# Mutational analysis of a minibinder against a hydrogenase maturation protease

The site on this target, a hydrogenase maturation protease from a Bacteroidota bacterium, consists of loops that mix hydrophobic side chains with charged ones. A binder must cover the former while finding partners for the polar groups beside them. All structures here are computed, and every effect on binding is a judgment drawn from the modelled interface, not a measurement.

Target: MIAETNNNILVLGIGNEMLKDDGIGPKLVKKLQNFLPSENIDYMTSLLGGMETIEIMKGYDEVVIIDGIITDDGMPGTVYYMTYPLNMKTLHLSNAHDISFDMSVKLARRLNIPFPERIRIIAIEILEDREFGEELTEPLQERYGEIFSTIAGMVQESACCE

Starting binder: KISKRILEKAKKQIRELGAILSGGEPFDINFDSPNLLEDLEEYIRDVEKRNKKKPPRISRELRILIRQFVYFKRKLQR

Predicted starting complex, target first:
Amino acid sequence: MIAETNNNILVLGIGNEMLKDDGIGPKLVKKLQNFLPSENIDYMTSLLGGMETIEIMKGYDEVVIIDGIITDDGMPGTVYYMTYPLNMKTLHLSNAHDISFDMSVKLARRLNIPFPERIRIIAIEILEDREFGEELTEPLQERYGEIFSTIAGMVQESACCE
Amino acid sequence: KISKRILEKAKKQIRELGAILSGGEPFDINFDSPNLLEDLEEYIRDVEKRNKKKPPRISRELRILIRQFVYFKRKLQR
């Protein structure tokens, strides 16, 4: 029996960098990887949310997901922080026709698959996610440094509190 | 301002997502077809008949990418 004594953390950015603000998660993850390299943190990006993210998450002690969100009243660049179970739906963790992220997590835990005990979601309010463009919209571009500093702090807290 | 480079990257992503949708089979779509959106819908329909557990998120992502591809390909032809 080999007990895993180090806490393996996954930081996962979901979205498409070719669709303007939909790339915010992957862009932030790539910057975090350069800013906060650690042997116990894996940084990954994915074009797909939903059930594909469950497979990526297997075997980690903790996951921090970075995704976009669009709310009725949100200001672009606002950062929301959540711990599973979710109280808001982000762009890539909601699906009206399929097993929701919540149901997928519950199923993995009931099947005793090695699966993270702590799942945290960082959501960033965005403007445009359906137009080709590799640049963020101007409001997000202007706030990018602020957003990054906030998220870096959240990821550092995750690593330290282990 | 959409460049030819972005359209080539889009082709690569569309092929990758199409292959995932079809369970690993090559996604063989003609990007020069004047009916590309219709060709995609026919492809998705055929895959859905063969695979009862379809991941609807992949289909939505493909539709977004191909709609944008068609839209911006038309703009570059001006």

The 78-residue binder initially meets the target mainly through helices 1 and 3. Its I2, I6, A10, L65, Q68 and F72 surround target F132, while its L17 and I58 rest against target L48. Binder R5 and K9 form salt bridges with target E134, and binder Q13 hydrogen-bonds to target N16. Each trial is compared with the template, the best design up to that point.

1. The binder is altered by L7G, and its predicted grip on the target loosens. L7, in helix 1, only grazes target F132, yet the glycine variant cannot be placed with confidence. Glycine removes the side chain and favors helices poorly, so the cost may lie in the binder's own fold. L7 is retained.

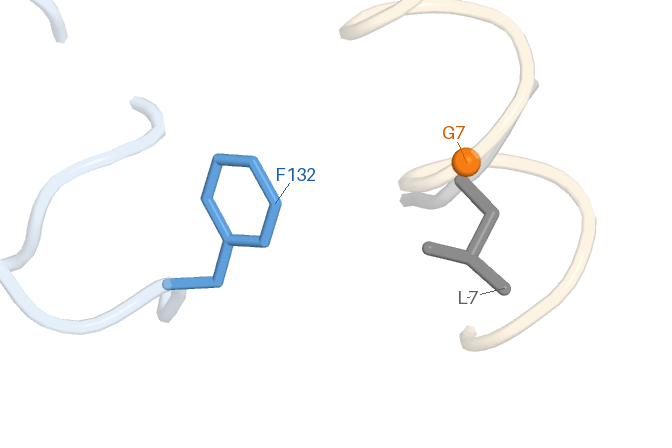
L7G beside target F132, with the old side chain gray, the new one orange and target residues blue. Each close-up shows one of several predicted models, with close polar atoms joined by dashes; some don't hold up in repeat predictions, and the text doesn't count them.

2. For R57A, the likely result is better binding. In helix 3, R57 hydrogen-bonds to the backbone of target L91, whereas alanine just brushes target L48, G49 and E52. Binder E61 also gains contact with target L48. Removing a long, flexible side chain may let the helix settle closer, outweighing the lost bond. R57A enters the template.

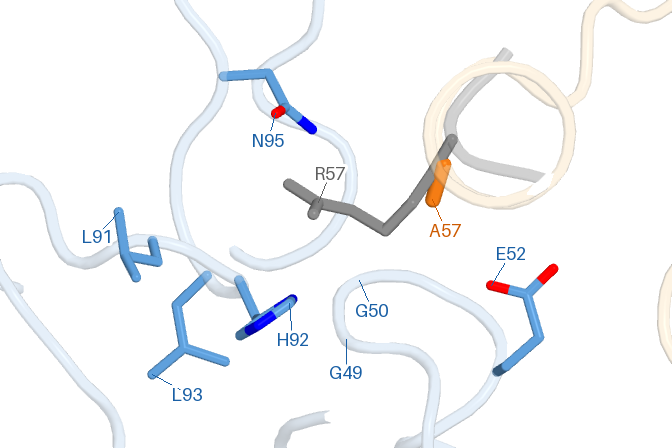
R57A with target G49, E52, L91 and neighboring residues.

3. In the calculations, Q68M appears to compromise binding severely. Q68, in helix 3, lies along target R130, E131 and F132 and hydrogen-bonds to the backbone of R130 and F132. The variant has no reliable pose. Methionine is similar in size but lacks the amide, which suggests that this loop needs a polar partner. Q68 stays.

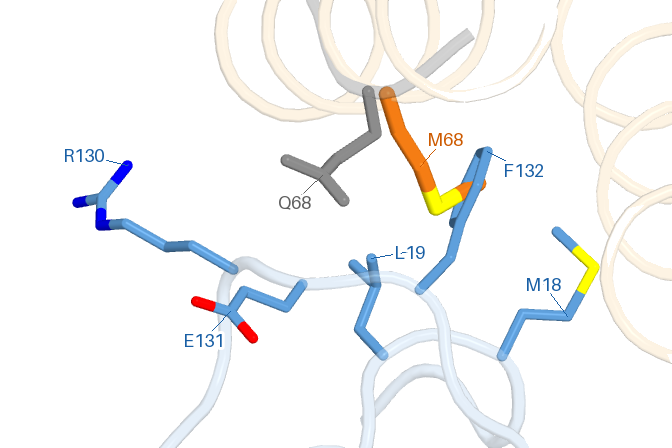
Q68M overlaid on the template's pose, near target R130, E131 and F132.

4. With R5L/Q68L/F72S in place, the target is predicted to be engaged far less well than by the template. The mutations remove the side chains that pair with target E134, bond to the loop backbone and cover target F132, respectively, and no dependable pose emerges. The result agrees with trial 3 but cannot be assigned to any one mutation. None is kept.

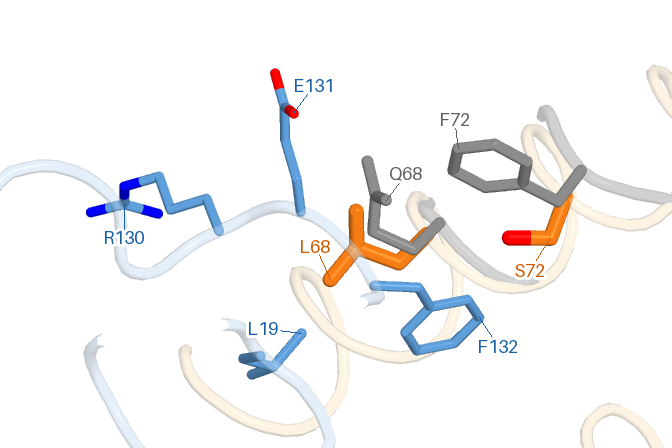
Q68L/F72S overlaid on the template's pose, near target L19, R130, E131 and F132.

5. P56E raises the computed affinity relative to the template. P56, in helix 3, has no persistent contact with the target, whereas glutamate lies against target H97. Binder E61 also gains a hydrogen bond to target N16. The benefit could come from reaching the histidine, from relieving proline's backbone constraint, or both. P56E is carried forward.

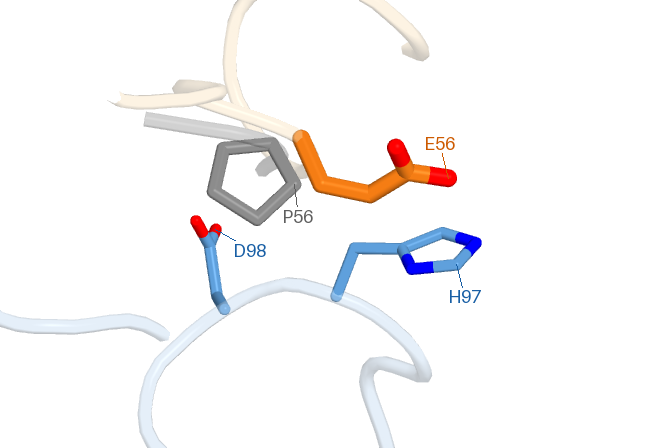
P56E with target H97 and D98.

6. Introducing I2V/I6F/E61Q gives much tighter predicted binding. In the N-terminal loop, V2 reaches target F132, which I2 no longer contacts consistently in the template. In helix 1, I6 touches F132 alone, while F6 spreads across target M18, F132, G133 and E134. In helix 3, Q61 keeps the hydrogen bond to target N16, rests on target L48 and removes a negative charge near target D22.

Binder L7 and F69 also close on F132, although binder R5 loses its salt bridge to E134 and binder K9 its contact with M18. Fuller burial of F132 and reduced repulsion are both plausible causes, but the contributions are not separated. All three mutations join the template.

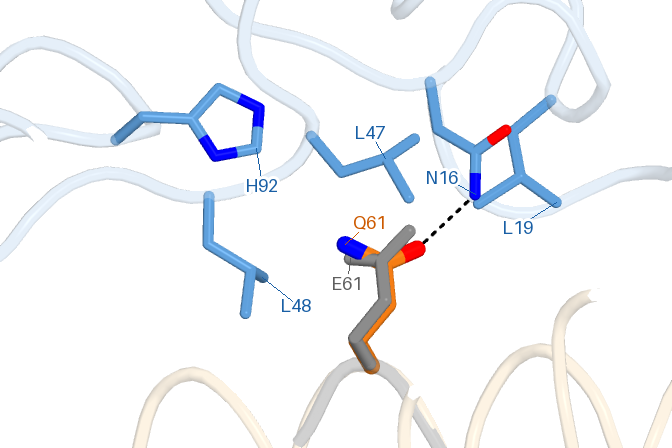
E61Q with target N16, L19, L47, L48 and H92.

7. The mutation Y71K leaves the predicted grip about as it was. Y71, in helix 3, makes no lasting target contact, and lysine only skims target E131, forming no salt bridge. Binder E56 loses a backbone hydrogen bond to target D98, and binder Q61 and F69 lose their packing on the target, at no evident net cost. The template keeps Y71.

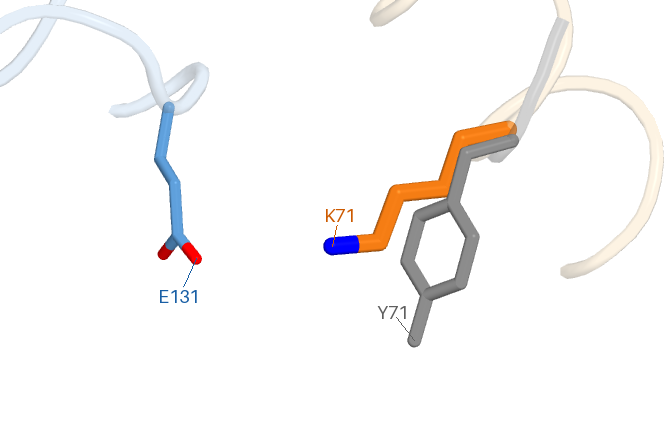
Y71K beside target E131.

8. For Q68N, the likely result is no change in binding. The template's Q68 hydrogen-bonds to the backbone of target F132, and the shorter asparagine bonds to that of both R130 and F132. Some contacts lapse elsewhere, including a salt bridge from binder R60 to target D129. Set against Q68M, this suggests that the amide matters more than side-chain length. Q68 remains.

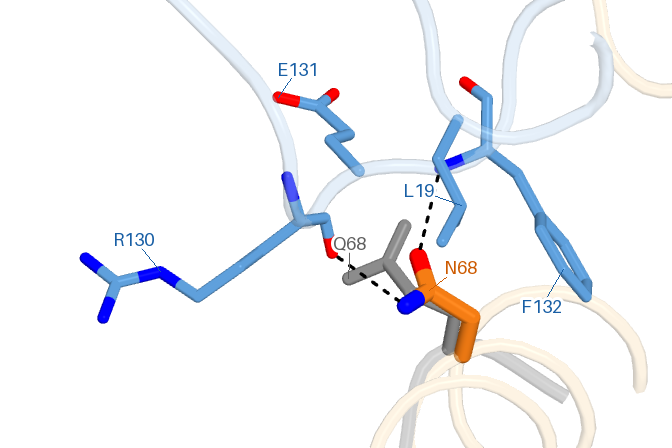
Q68N with target L19, R130, E131 and F132.

9. By computation, R67E/Q68N/F69Y appears to be neutral. All three positions are in helix 3. E67 makes glancing contact with target R130 where R67 had no regular partner, N68 again bonds to the loop backbone, and Y69 touches target F132 more lightly than F69 does. Small gains and losses may cancel, and the set is not adopted.

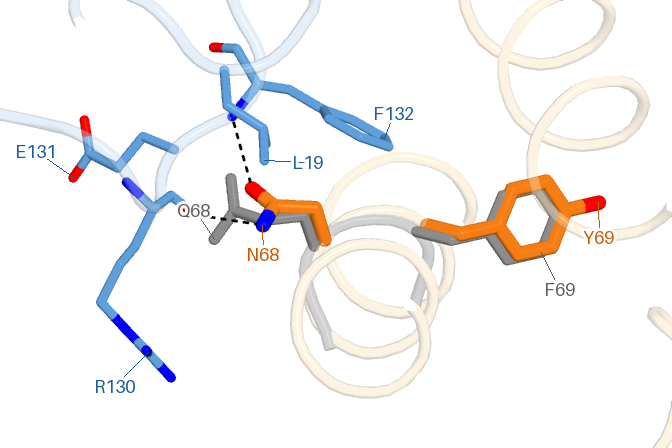
Q68N/F69Y with target L19, R130, E131 and F132.

10. With L7F in place, the modelled binder engages the target less well than the template does. L7 now sits against target F132, but phenylalanine fails to hold that contact. A new hydrogen bond from binder E56 to target H97 does not compensate. The rigid ring probably fits this space less well than leucine, which is retained.

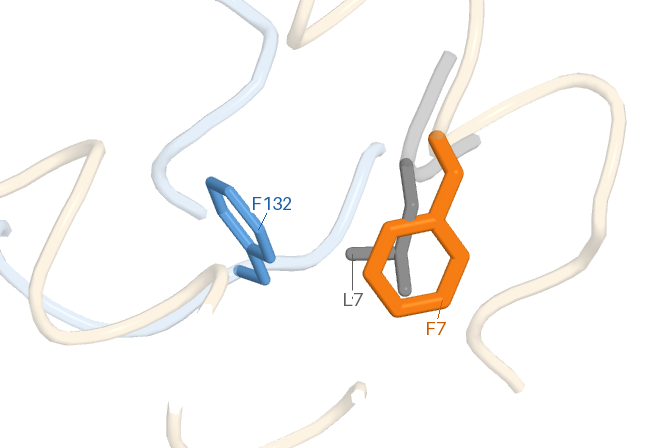
L7F beside target F132.

11. E56D neither raises nor lowers the computed affinity appreciably. Aspartate still lies against target H97, although the backbone hydrogen bond to target D98 is absent and binder L17 loses contact with target L48. Either acidic side chain seems adequate here. The template keeps E56.

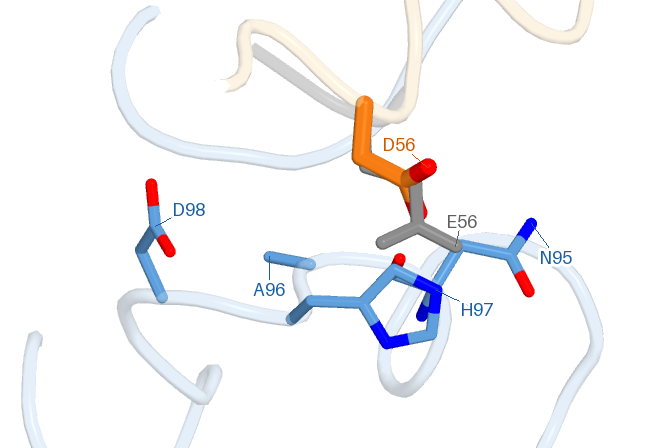
E56D with target N95, A96, H97 and D98.

12. Introducing K9F gives much looser predicted binding. K9, in helix 1, forms the remaining salt bridge to target E134, and the variant's position on the target is uncertain. Phenylalanine cannot pair with the carboxylate and may crowd it, a cost that nearby target M18 apparently does not offset. K9 stays.

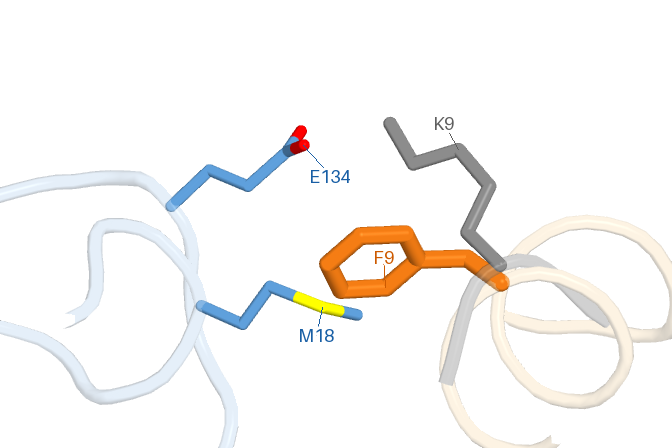
K9F overlaid on the template's pose, near target M18 and E134.

13. When the binder is altered by F6Y, its predicted grip weakens sharply. F6 nestles among target M18, F132, G133 and E134, whereas the tyrosine variant yields no trustworthy pose. The only addition is a hydroxyl, which may clash or become buried without a hydrogen-bond partner. F6 is retained.

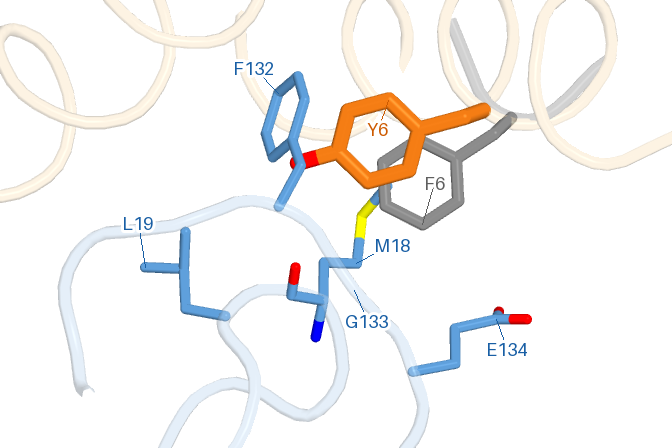
F6Y overlaid on the template's pose, near target M18, F132, G133 and E134.

14. For F72H, binding is likely to be unchanged. Both rings lie against target F132 from helix 3, and the only contact lost is that of binder Q61 with target L48. Tolerance of a more polar ring suggests that this position is less enclosed than position 6. The template keeps F72.

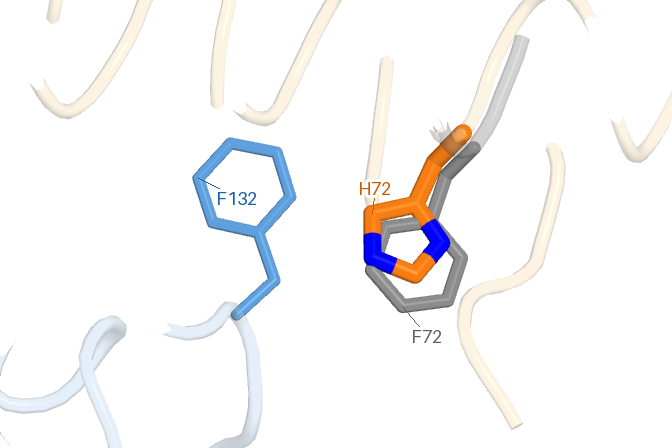
F72H beside target F132.

15. In the model, V2T appears to compromise binding. Threonine resembles valine in shape, but replaces a methyl with a hydroxyl and does not maintain contact with target F132. Binder E56 and Q61 also lose contacts with target D98 and L48, respectively. The aromatic surface probably favors a nonpolar neighbor, and V2 stays.

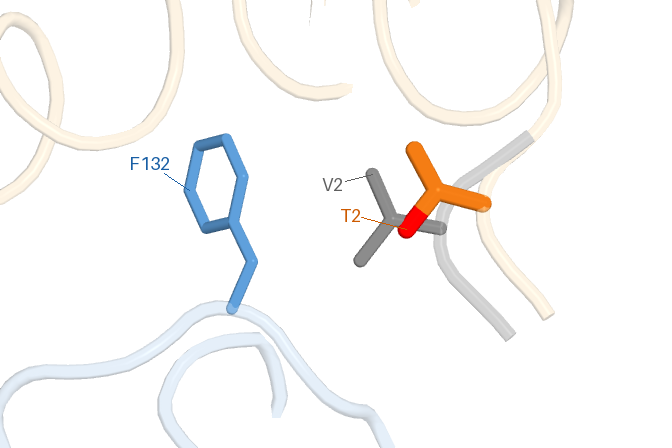
V2T beside target F132.

16. With L7V in place, the target is expected to be engaged far less well than by the template. Valine loses leucine's contact with target F132, and binder V2 and F69 lose theirs too. Since glycine and phenylalanine also fare worse, leucine's particular shape may support the whole cluster around F132. L7 is retained.

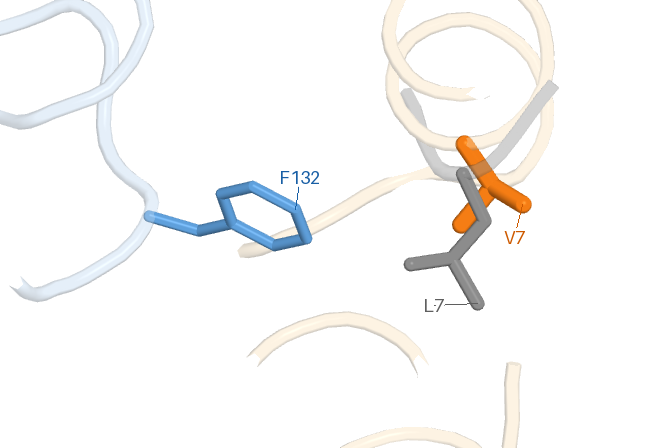
L7V beside target F132.

17. A10H greatly lowers the computed affinity relative to the template. A10, in helix 1, presses its methyl group against target F132, and the histidine variant finds no credible pose. There is probably too little room for a larger, polar side chain. A10 stays.

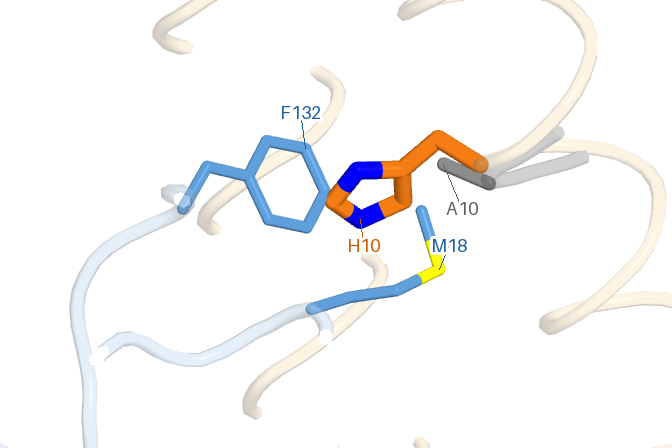
A10H overlaid on the template's pose, near target M18 and F132.

The best design overall is that of trial 6, which carries I2V/I6F/P56E/R57A/E61Q. It is predicted to bind far better than the starting binder, and its interface is modelled with confidence.

Final binder: KVSKRFLEKAKKQIRELGAILSGGEPFDINFDSPNLLEDLEEYIRDVEKRNKKKPEAISRQLRILIRQFVYFKRKLQR

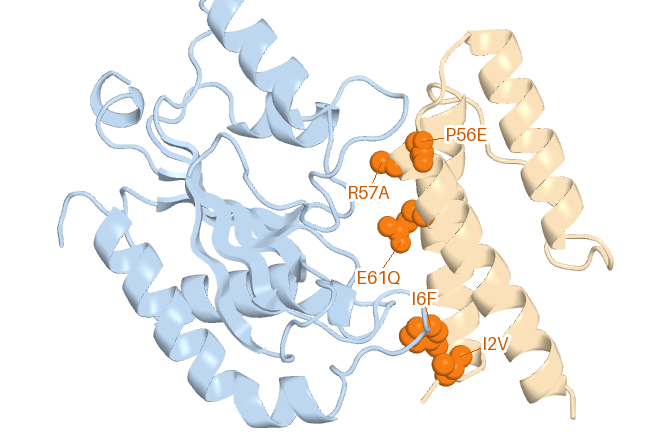
The final complex, with the target pale blue, the binder pale orange and side chains that differ from the start shown as orange spheres.

## What the predictions favor

The predictions favor a close-fitting, largely nonpolar pocket around target F132, built from binder V2, F6, L7, A10, L65, F69 and F72. They disfavor hydroxyls at positions 2 and 6, a bulky polar group at 10, and each replacement tried for leucine at 7. Position 72 accepts phenylalanine or histidine.

Beside this pocket, the models favor polar partners for the target loop: an amide at binder position 68 for its backbone, and lysine at 9 for target E134. Hydrophobic replacements at either position are best avoided.

Elsewhere, they favor an acidic residue at binder position 56 next to target H97, and alanine over arginine at 57. Glutamine at 61 bonds to target N16 without placing a negative charge near target D22, although it is tested only in combination. Binder Q13, L17, I58, R60 and I64 complete the interface but are never varied, so their preferences remain open.